Designing a minibinder against 6-carboxy-5,6,7,8-tetrahydropterin synthase

A surface that mixes greasy, polar and charged groups poses a chemical problem: a binder must cover the nonpolar parts while compensating the polar ones for the water they lose. This site on 6-carboxy-5,6,7,8-tetrahydropterin synthase from Desulfallaceae is such a surface, with threonine, aspartate and histidine on strands beside loops bearing isoleucine, cysteine and tyrosine. Nothing here comes from an experiment, as all structures and binding effects are a model's predictions.

Target sequence: MDNNIIAYITKVFTFDSAHSLPNYPGHCRNIHGHTYKLEVTVKGEINNETGMVMDFYDLKHLVKEHVISKLDHCYLNDVLPCVPTAENIAVWICQLIKVKSPSLYQVKLWETPTSCVEVYAADV

Starting binder, 63 residues: NEEAEAEARLRVILGLMLKRFREGEKSAREVIKYARELGEKNPNLRHLVEEFIEVVRKEAAAQ

Predicted structure:
């Protein structure tokens, strides 16, 4: 019996990175850092055999291996091919994960506890 | 200059790791490991890594 129930699963990560925004006036031009919070959401049918959309440990390892390992404790200007604004970081992460996991739905990136960027896989 | 910029980047990153350790979000072992990796990438700045490690060890022993 096929299962048509759709669910969204989310894993949350943090990474600590430095960056600078050289083309913008003010404090952001200087090297500074953030603890970023990253939410990665996958959408899919609940599998009849496993009862899962995706194993949370598989999602965790995918994101840690391909994203966190590249960003954590790094100077983001040396990692990204563009100015590492929260928007550009979130798009870069979303594009990277999308290649590895076609079921990716959304990436949400918090630059501070009150400031976030949402990027939908369908929009990149 | 290039060395001064590398030092500024390292100090920012080490400061973030110290904060995460003090918050209880990363262990002393974790932050020391990452700091050593950063020192390997920046041998001229290894002394800053050693100073950081000493601070972490002293604070961990006091807890």
């Amino acid at each position: 019996m096929d299962n048509n129930i759709i669910a969204y699963i989310t894993k949350v990560f943090t990474f600590d990175s430095a960056h600078s925004l050289p083309n913008y006036p003010g404090h952001c031009r200087n090297i500074h850092g953030h603890t970023y919070k990253l939410e990665v959401t996958v959408k899919g049918e609940i599998n009849n055999e496993t009862g899962m959309v995706m194993d949370f440990y598989d999602l965790k390892h995918l994101v840690k291996e391909h994203v966190i390992s590249k960003l954590d404790h790094c100077y983001l200007n040396d990692v990204l091919p563009c100015v590492p604004t929260a928007e550009n970081i979130a798009v870069w992460i979303c594009q990277l994960i999308k290649v590895k996991s076609p079921s990716l739905y959304q990436v949400k990136l918090w630059e501070t506890p009150t400031s976030c960027v949402e990027v939908y896989a369908a929009d990149v | 200059n290039e060395e001064a910029e590398a030092e500024a980047r390292l100090r920012v990153i080490l400061g973030l790791m110290l904060k995460r350790f003090r918050e209880g979000e990363k262990s002393a072992r974790e932050v020391i490991k990452y700091a050593r990796e950063l020192g390997e990438k920046n041998p001229n700045l290894r002394h800053l890594v050693e100073e950081f490690i000493e601070v972490v060890r002293k604070e961990a022993a006091a807890q």

The binder meets the site mainly through its first helix, using Arg9, Val12, Ile13, Leu16, Met17 and Arg20. Its Lys26, in a loop, and Tyr34, on the second helix, also reach the target. Each candidate makes one replacement in the running best, initially this starting design, and is compared with it.

What does R9E, a charge reversal on the first helix, do to binding?

Prediction: The candidate is predicted to bind far more weakly. Binder Arg9 lies against target Ile31 and Tyr75 and forms a salt bridge with target Asp78, whereas the glutamate variant cannot be placed reliably. Repulsion from Asp78 is a plausible cause.

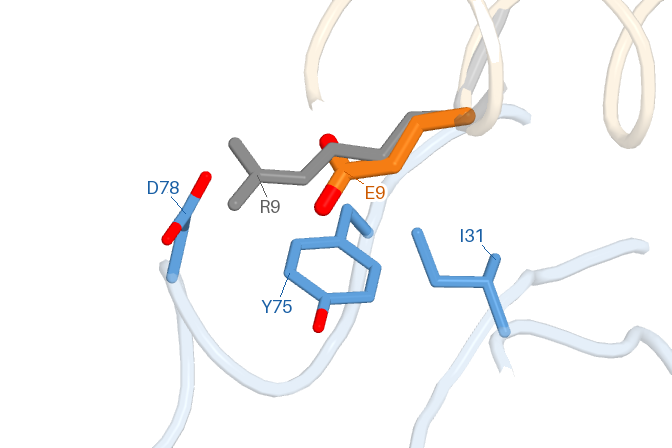
R9E is overlaid on the earlier pose, with the old side chain gray, the new one orange, and target Ile31, Tyr75 and Asp78 blue. Only one of the repeated predictions is pictured each time, with dashes for its possible hydrogen bonds; a bond that most other predictions lack is treated as absent in the text.

How does R46A, on the third helix, fare?

Prediction: This replacement is predicted to be neutral and is not kept. Neither arginine nor alanine makes lasting contact with the target here, which probably explains the indifference.

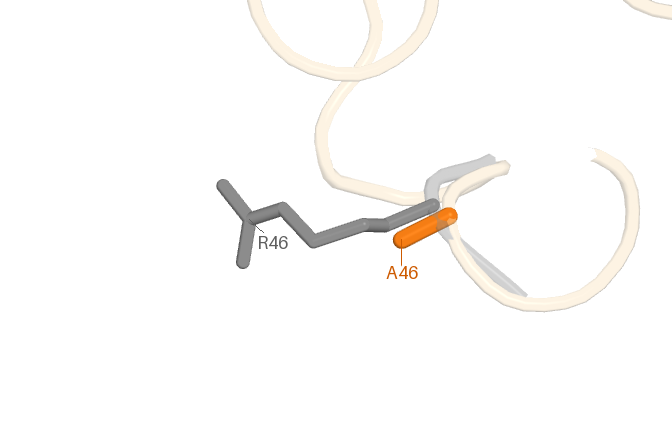
R46A is shown with no target residue near enough to draw.

What follows from L16D, in the first helix?

Prediction: It is predicted to be severely damaging. Binder Leu16 rests on target Asp16, Ser17, Gly33 and His34, and with aspartate there is no dependable binding arrangement. A carboxylate is costly to take out of water, and here it would probably also repel the target's Asp16.

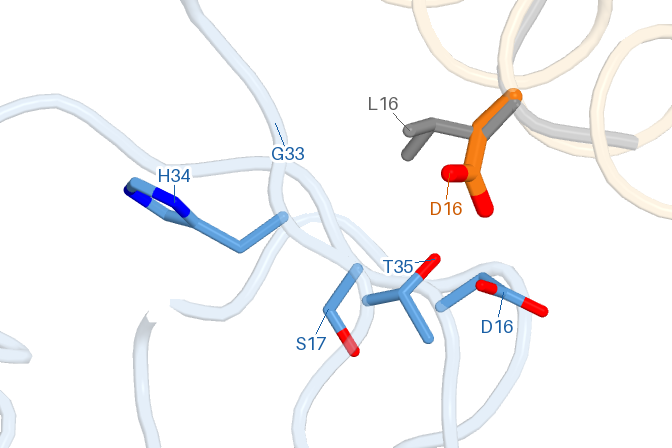
L16D is overlaid on the earlier pose beside target Asp16, Ser17, Gly33, His34 and Thr35.

Does E5Q, near the start of the first helix, make a difference?

Prediction: It is predicted to be tolerated, without gain, so the running best stays. Glutamate and glutamine both just graze target Ile31, suggesting that this charge matters little. Binder Leu16 loses its contact with target Ser17 at no apparent cost.

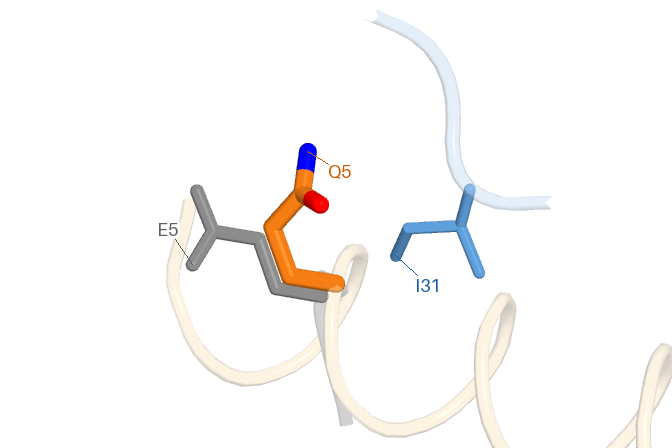
E5Q is shown next to target Ile31.

What happens when R20K exchanges one positive side chain for another?

Prediction: The candidate underperforms badly in silico. Binder Arg20 hydrogen-bonds to target Thr14, lies along target Asp16 and Thr35, and forms a salt bridge with that aspartate. With lysine, the binder's placement becomes uncertain. Charge alone seems insufficient, perhaps because arginine's flat guanidinium reaches farther and can bridge neighbouring acceptors.

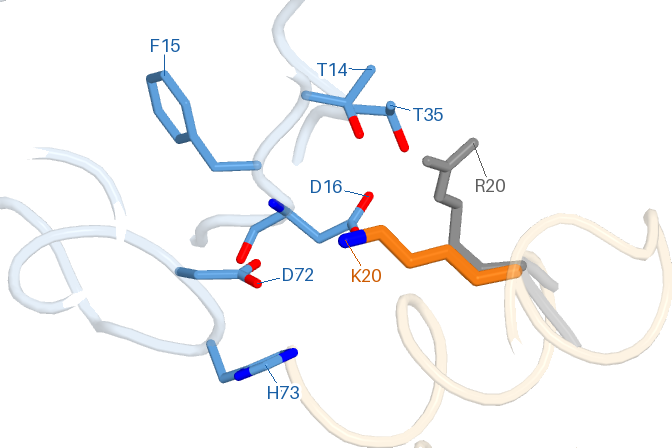
R20K is overlaid on the earlier pose among target residues including Thr14, Asp16 and Thr35.

How does the first helix take V12M?

Prediction: Much weaker binding is predicted. Binder Val12 nestles against target Ala18, Ile31 and His32, while the methionine variant finds no convincing fit. Both residues are nonpolar, so the likely difficulty is a longer side chain in a confined space.

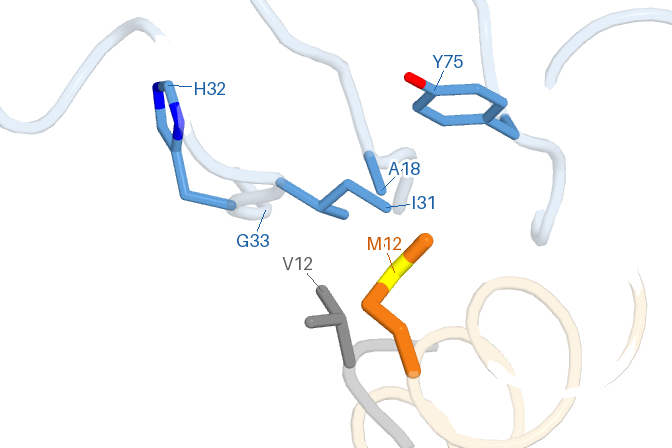
V12M is shown with target Ala18, Ile31, His32, Gly33 and Tyr75.

What is the effect of E5V?

Prediction: It is predicted to be deleterious. Binder Glu5 only brushes target Ile31, yet valine leaves the complex poorly defined. The contacts do not explain this, although valine favors helices less than glutamate or glutamine does, which may contribute.

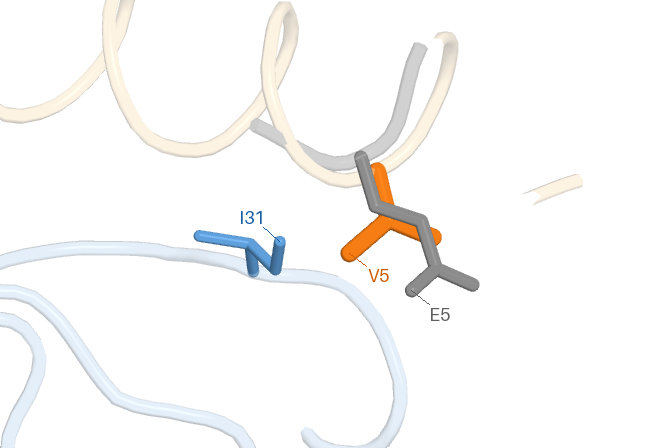
E5V appears beside target Ile31.

What does L16T do where the binder crosses the target's strands?

Prediction: This candidate is predicted to bind much more weakly. Leucine covers target Asp16, Ser17, Gly33 and His34, but no trustworthy contacts emerge for threonine. Since threonine is uncharged, the aspartate result probably reflects lost nonpolar bulk as well as charge.

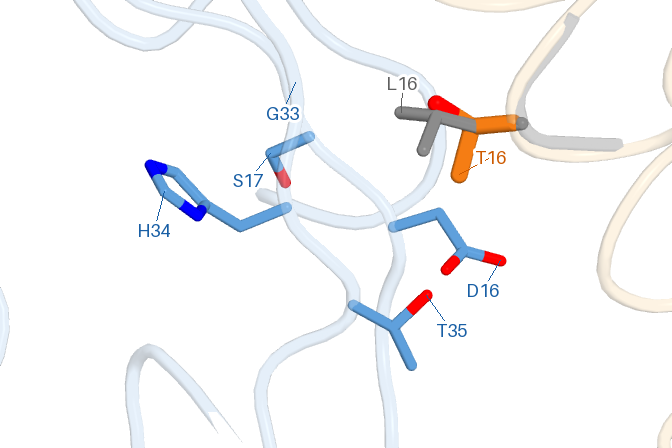
L16T is shown with target Asp16, Ser17, Gly33, His34 and Thr35.

And L16H, which puts a ring in the same place?

Prediction: It is predicted to be strongly deleterious. Leucine's fit against the strands gives way to an unresolved interface. Histidine is larger than aspartate or threonine but is flat and polar, so the three results together suggest a need for leucine's shape and hydrocarbon character.

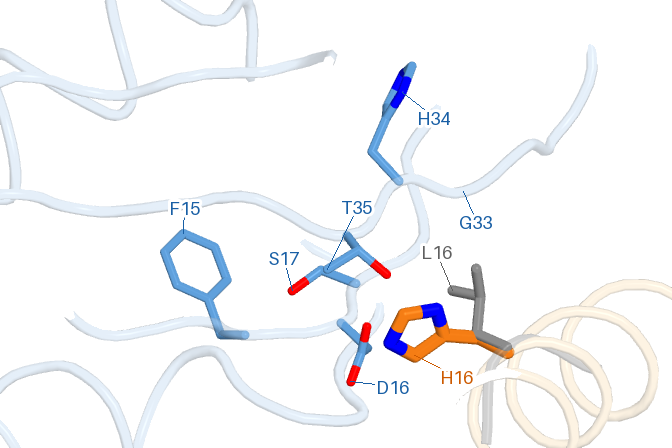
L16H is overlaid on the earlier pose near target residues including Asp16, Ser17, Gly33 and His34.

How does M17H, one step along the helix, compare?

Prediction: It underperforms the running best in silico. Binder Met17 leans on target His73, and the histidine variant is not positioned with any certainty. A flexible thioether may adapt to the target's ring better than a rigid, polar imidazole can.

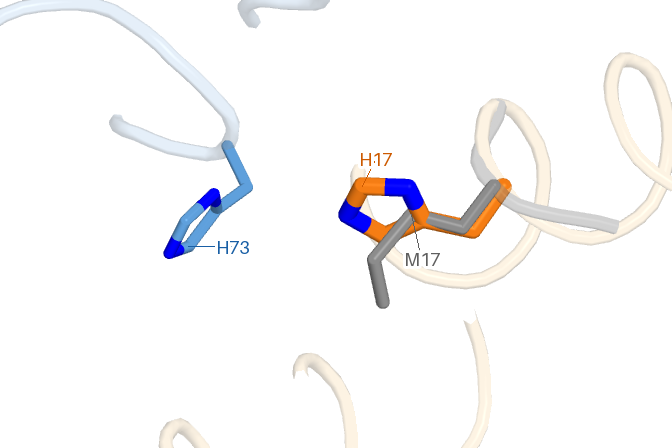
M17H is shown beside target His73.

What comes of R20N, which introduces a short amide?

Prediction: The candidate is predicted to bind more weakly. No reliable interface replaces arginine's links to target Thr14, Asp16 and Thr35. Asparagine can form hydrogen bonds but lacks the charge and probably the reach. The contacts do not show why it suffers less than lysine.

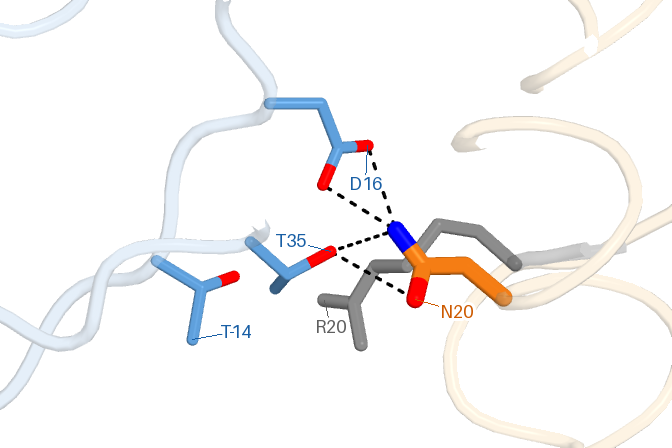
R20N appears with target Thr14, Asp16 and Thr35.

What if R20L makes that side chain aliphatic?

Prediction: The replacement is predicted to be very damaging. Leucine can supply neither the hydrogen bond to target Thr14 nor the salt bridge to target Asp16, which may be why the binding arrangement becomes unclear.

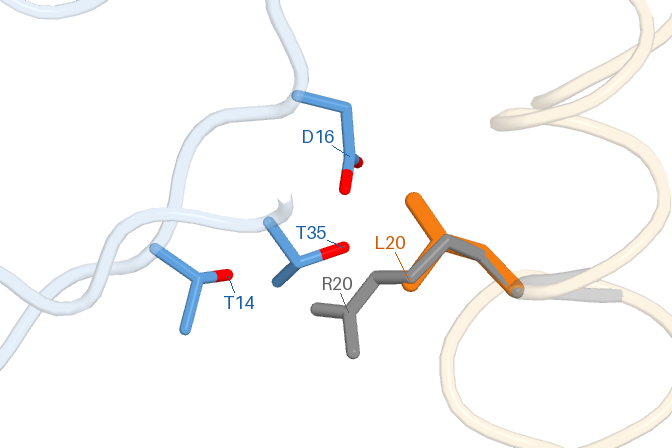
R20L is overlaid on the earlier pose beside target Thr14, Asp16 and Thr35.

How does R20Y, with its ring and hydroxyl, perform?

Prediction: It underperforms by a wide margin in silico, and its position on the target is doubtful. Tyrosine could in principle hydrogen-bond to target Thr14 as arginine does, but its rigid ring may misdirect the hydroxyl, and it offers target Asp16 no countercharge.

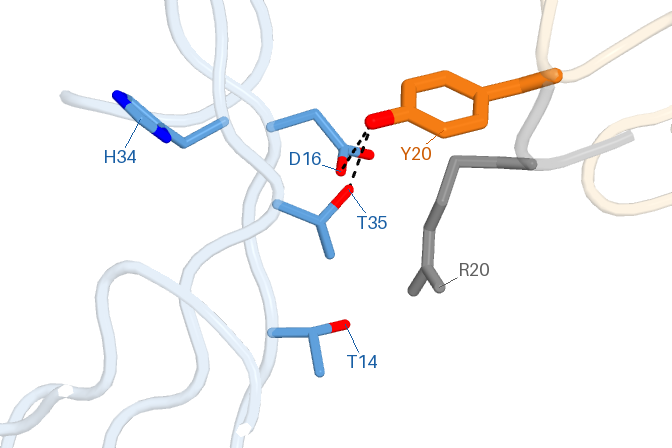
R20Y is shown with target Thr14, Asp16, His34 and Thr35.

What about R20M, which supplies an unbranched, flexible chain?

Prediction: Binding is predicted to be far weaker, with no settled arrangement of the partners. Methionine resembles arginine's stalk but lacks the head that engages target Thr14 and Asp16. Taken with the other replacements here, this points to the guanidinium group as the important feature.

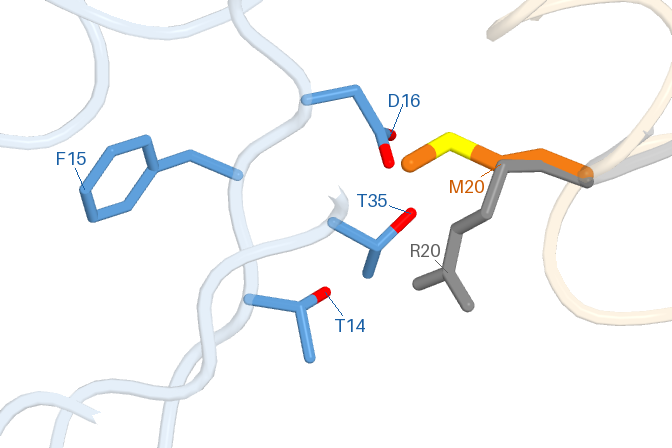
R20M is overlaid on the earlier pose near target Thr14, Phe15, Asp16 and Thr35.

What does R9I do beside the target's loops?

Prediction: The candidate is predicted to bind far more tightly and becomes the running best. Binder Ile9 keeps arginine's contacts with target Ile31 and Tyr75 while giving up the salt bridge to target Asp78. Elsewhere, binder Lys26 loses its salt bridges to target Asp16 and Asp72, and binder Leu16 no longer meets target Ser17. A compact hydrophobic group against Ile31 and Tyr75 seems to outweigh these losses, perhaps because ion pairs exposed to water often contribute little.

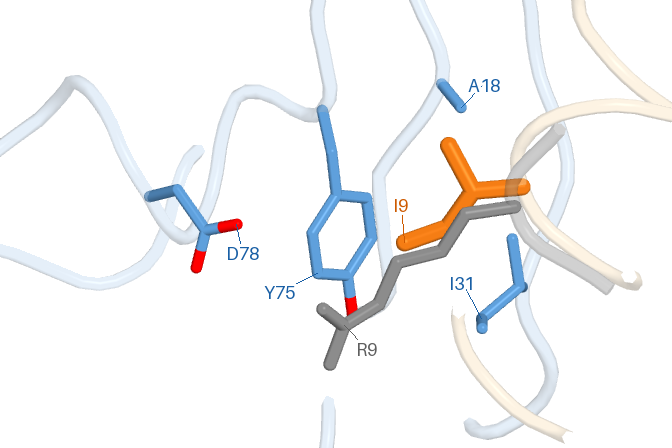
R9I is shown with target Ala18, Ile31, Tyr75 and Asp78.

With Ile9 carried forward in the binder, what is the effect of I13R?

Prediction: It is predicted to be highly deleterious. Binder Ile13 sits against target His73 and Cys74, whereas the arginine variant has no well-defined placement. A long, charged side chain probably cannot occupy that spot without crowding it or shedding water at a cost.

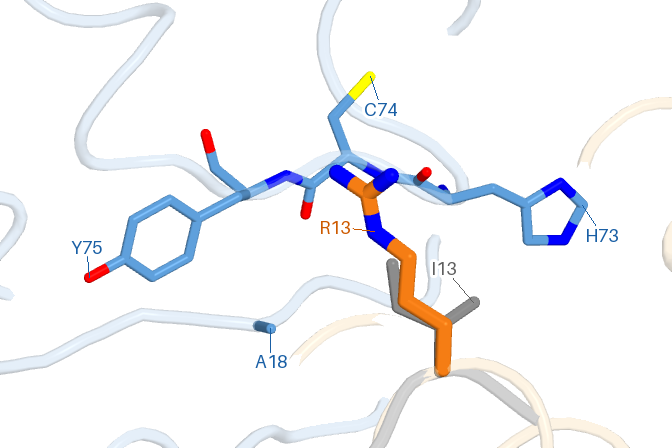
I13R is overlaid on the earlier pose beside target Ala18, His73, Cys74 and Tyr75.

How does I9Y compare with the running best?

Prediction: It underperforms heavily in silico. Binder Tyr9 retains contact with target Tyr75 but loses target Ile31, and binder Ile13 trades target Cys74 for Ser17. Binder Glu5 now meets target Tyr75 and approaches the like-charged target Asp78. The bulky ring appears to shift the helix into a less favorable position.

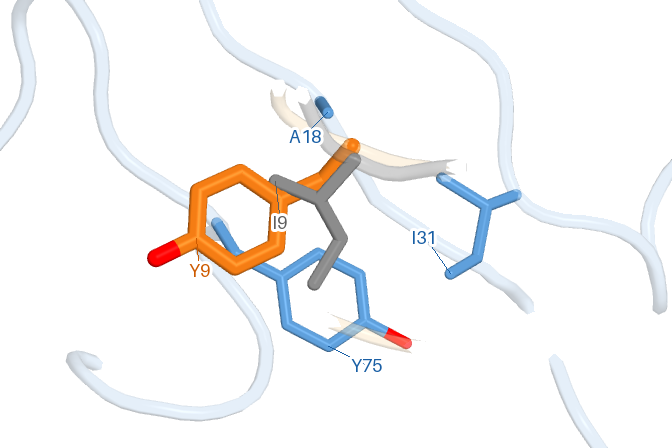
I9Y is shown with target Ala18, Ile31 and Tyr75.

What does Y34D do on the second helix?

Prediction: This replacement is predicted to be advantageous, and it joins R9I in the running best. Binder Asp34 touches target His73 just as tyrosine does, so the contacts alone do not account for the gain. A carboxylate may interact favorably with histidine, but no new salt bridge or hydrogen bond is seen.

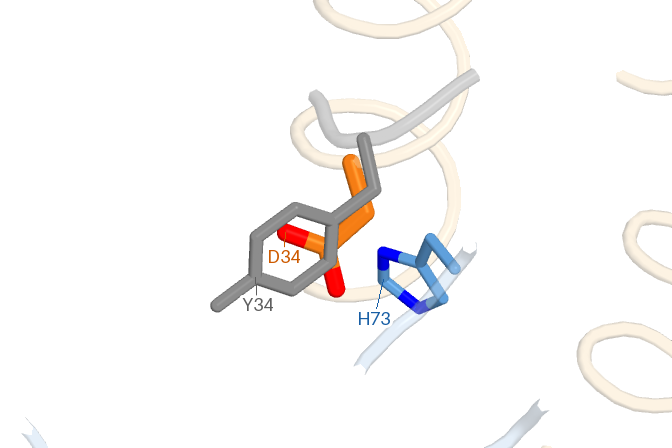
Y34D appears beside target His73.

What happens when V12T swaps a methyl group for a hydroxyl?

Prediction: The change is predicted to be neutral, and valine is retained. Binder Thr12 keeps target Ala18 and His32 as neighbours but loses target Ile31, which binder Ala8 now touches. Threonine closely matches valine in shape, unlike methionine, suggesting that size and branching matter more here than strict hydrophobicity.

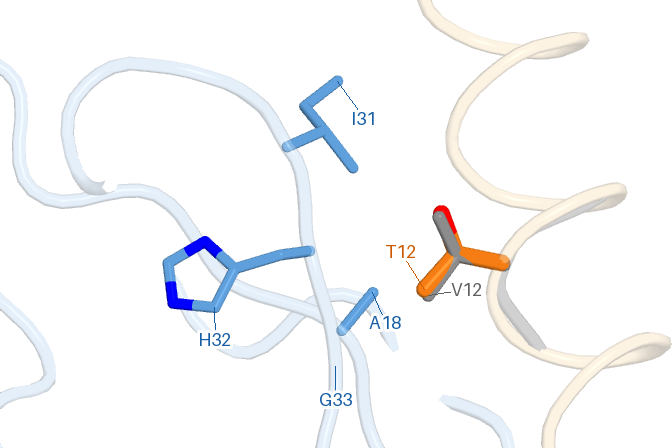
V12T is shown with target Ala18, Ile31, His32 and Gly33.

The best design overall is R9I+Y34D. It is predicted to bind far more tightly than the starting binder, and its interface is modelled with confidence.

Final sequence: NEEAEAEAILRVILGLMLKRFREGEKSAREVIKDARELGEKNPNLRHLVEEFIEVVRKEAAAQ

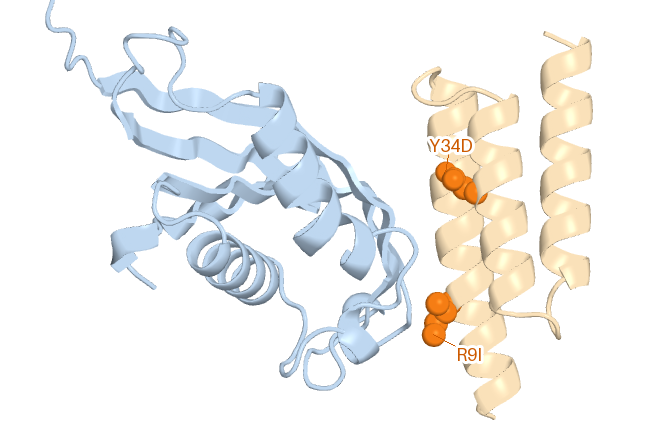
The whole final complex shows the target in pale blue and the binder in pale orange, with the side chains from R9I+Y34D as orange spheres.

For this target, the predictions favor a helix with a closely fitted nonpolar face and a precisely placed arginine. Binder position 9 does best with a compact aliphatic residue, isoleucine, against target Ile31 and Tyr75. Position 12 suits a small branched side chain, valine or threonine, by target Ala18 and His32. Binder Ile13 covers target His73 and Cys74, and binder Leu16 covers target Asp16, Gly33 and His34. Binder Arg20 engages target Thr14, Asp16 and Thr35, and none of the alternatives tried matches it, even lysine. Around target His73, the favored design sets Met17, Asp34 and Leu38, although the leucine's contribution is untested.

The predictions argue against charged residues at binder positions 9, 13 and 16, polar substitutes for Leu16, histidine at 17, and bulkier choices such as tyrosine at 9 or methionine at 12. The charges at positions 5 and 46 appear dispensable, though valine at 5 is disfavored. Salt bridges are best judged individually: the favored design keeps the one made by binder Arg20 and does without those of binder Arg9 and Lys26.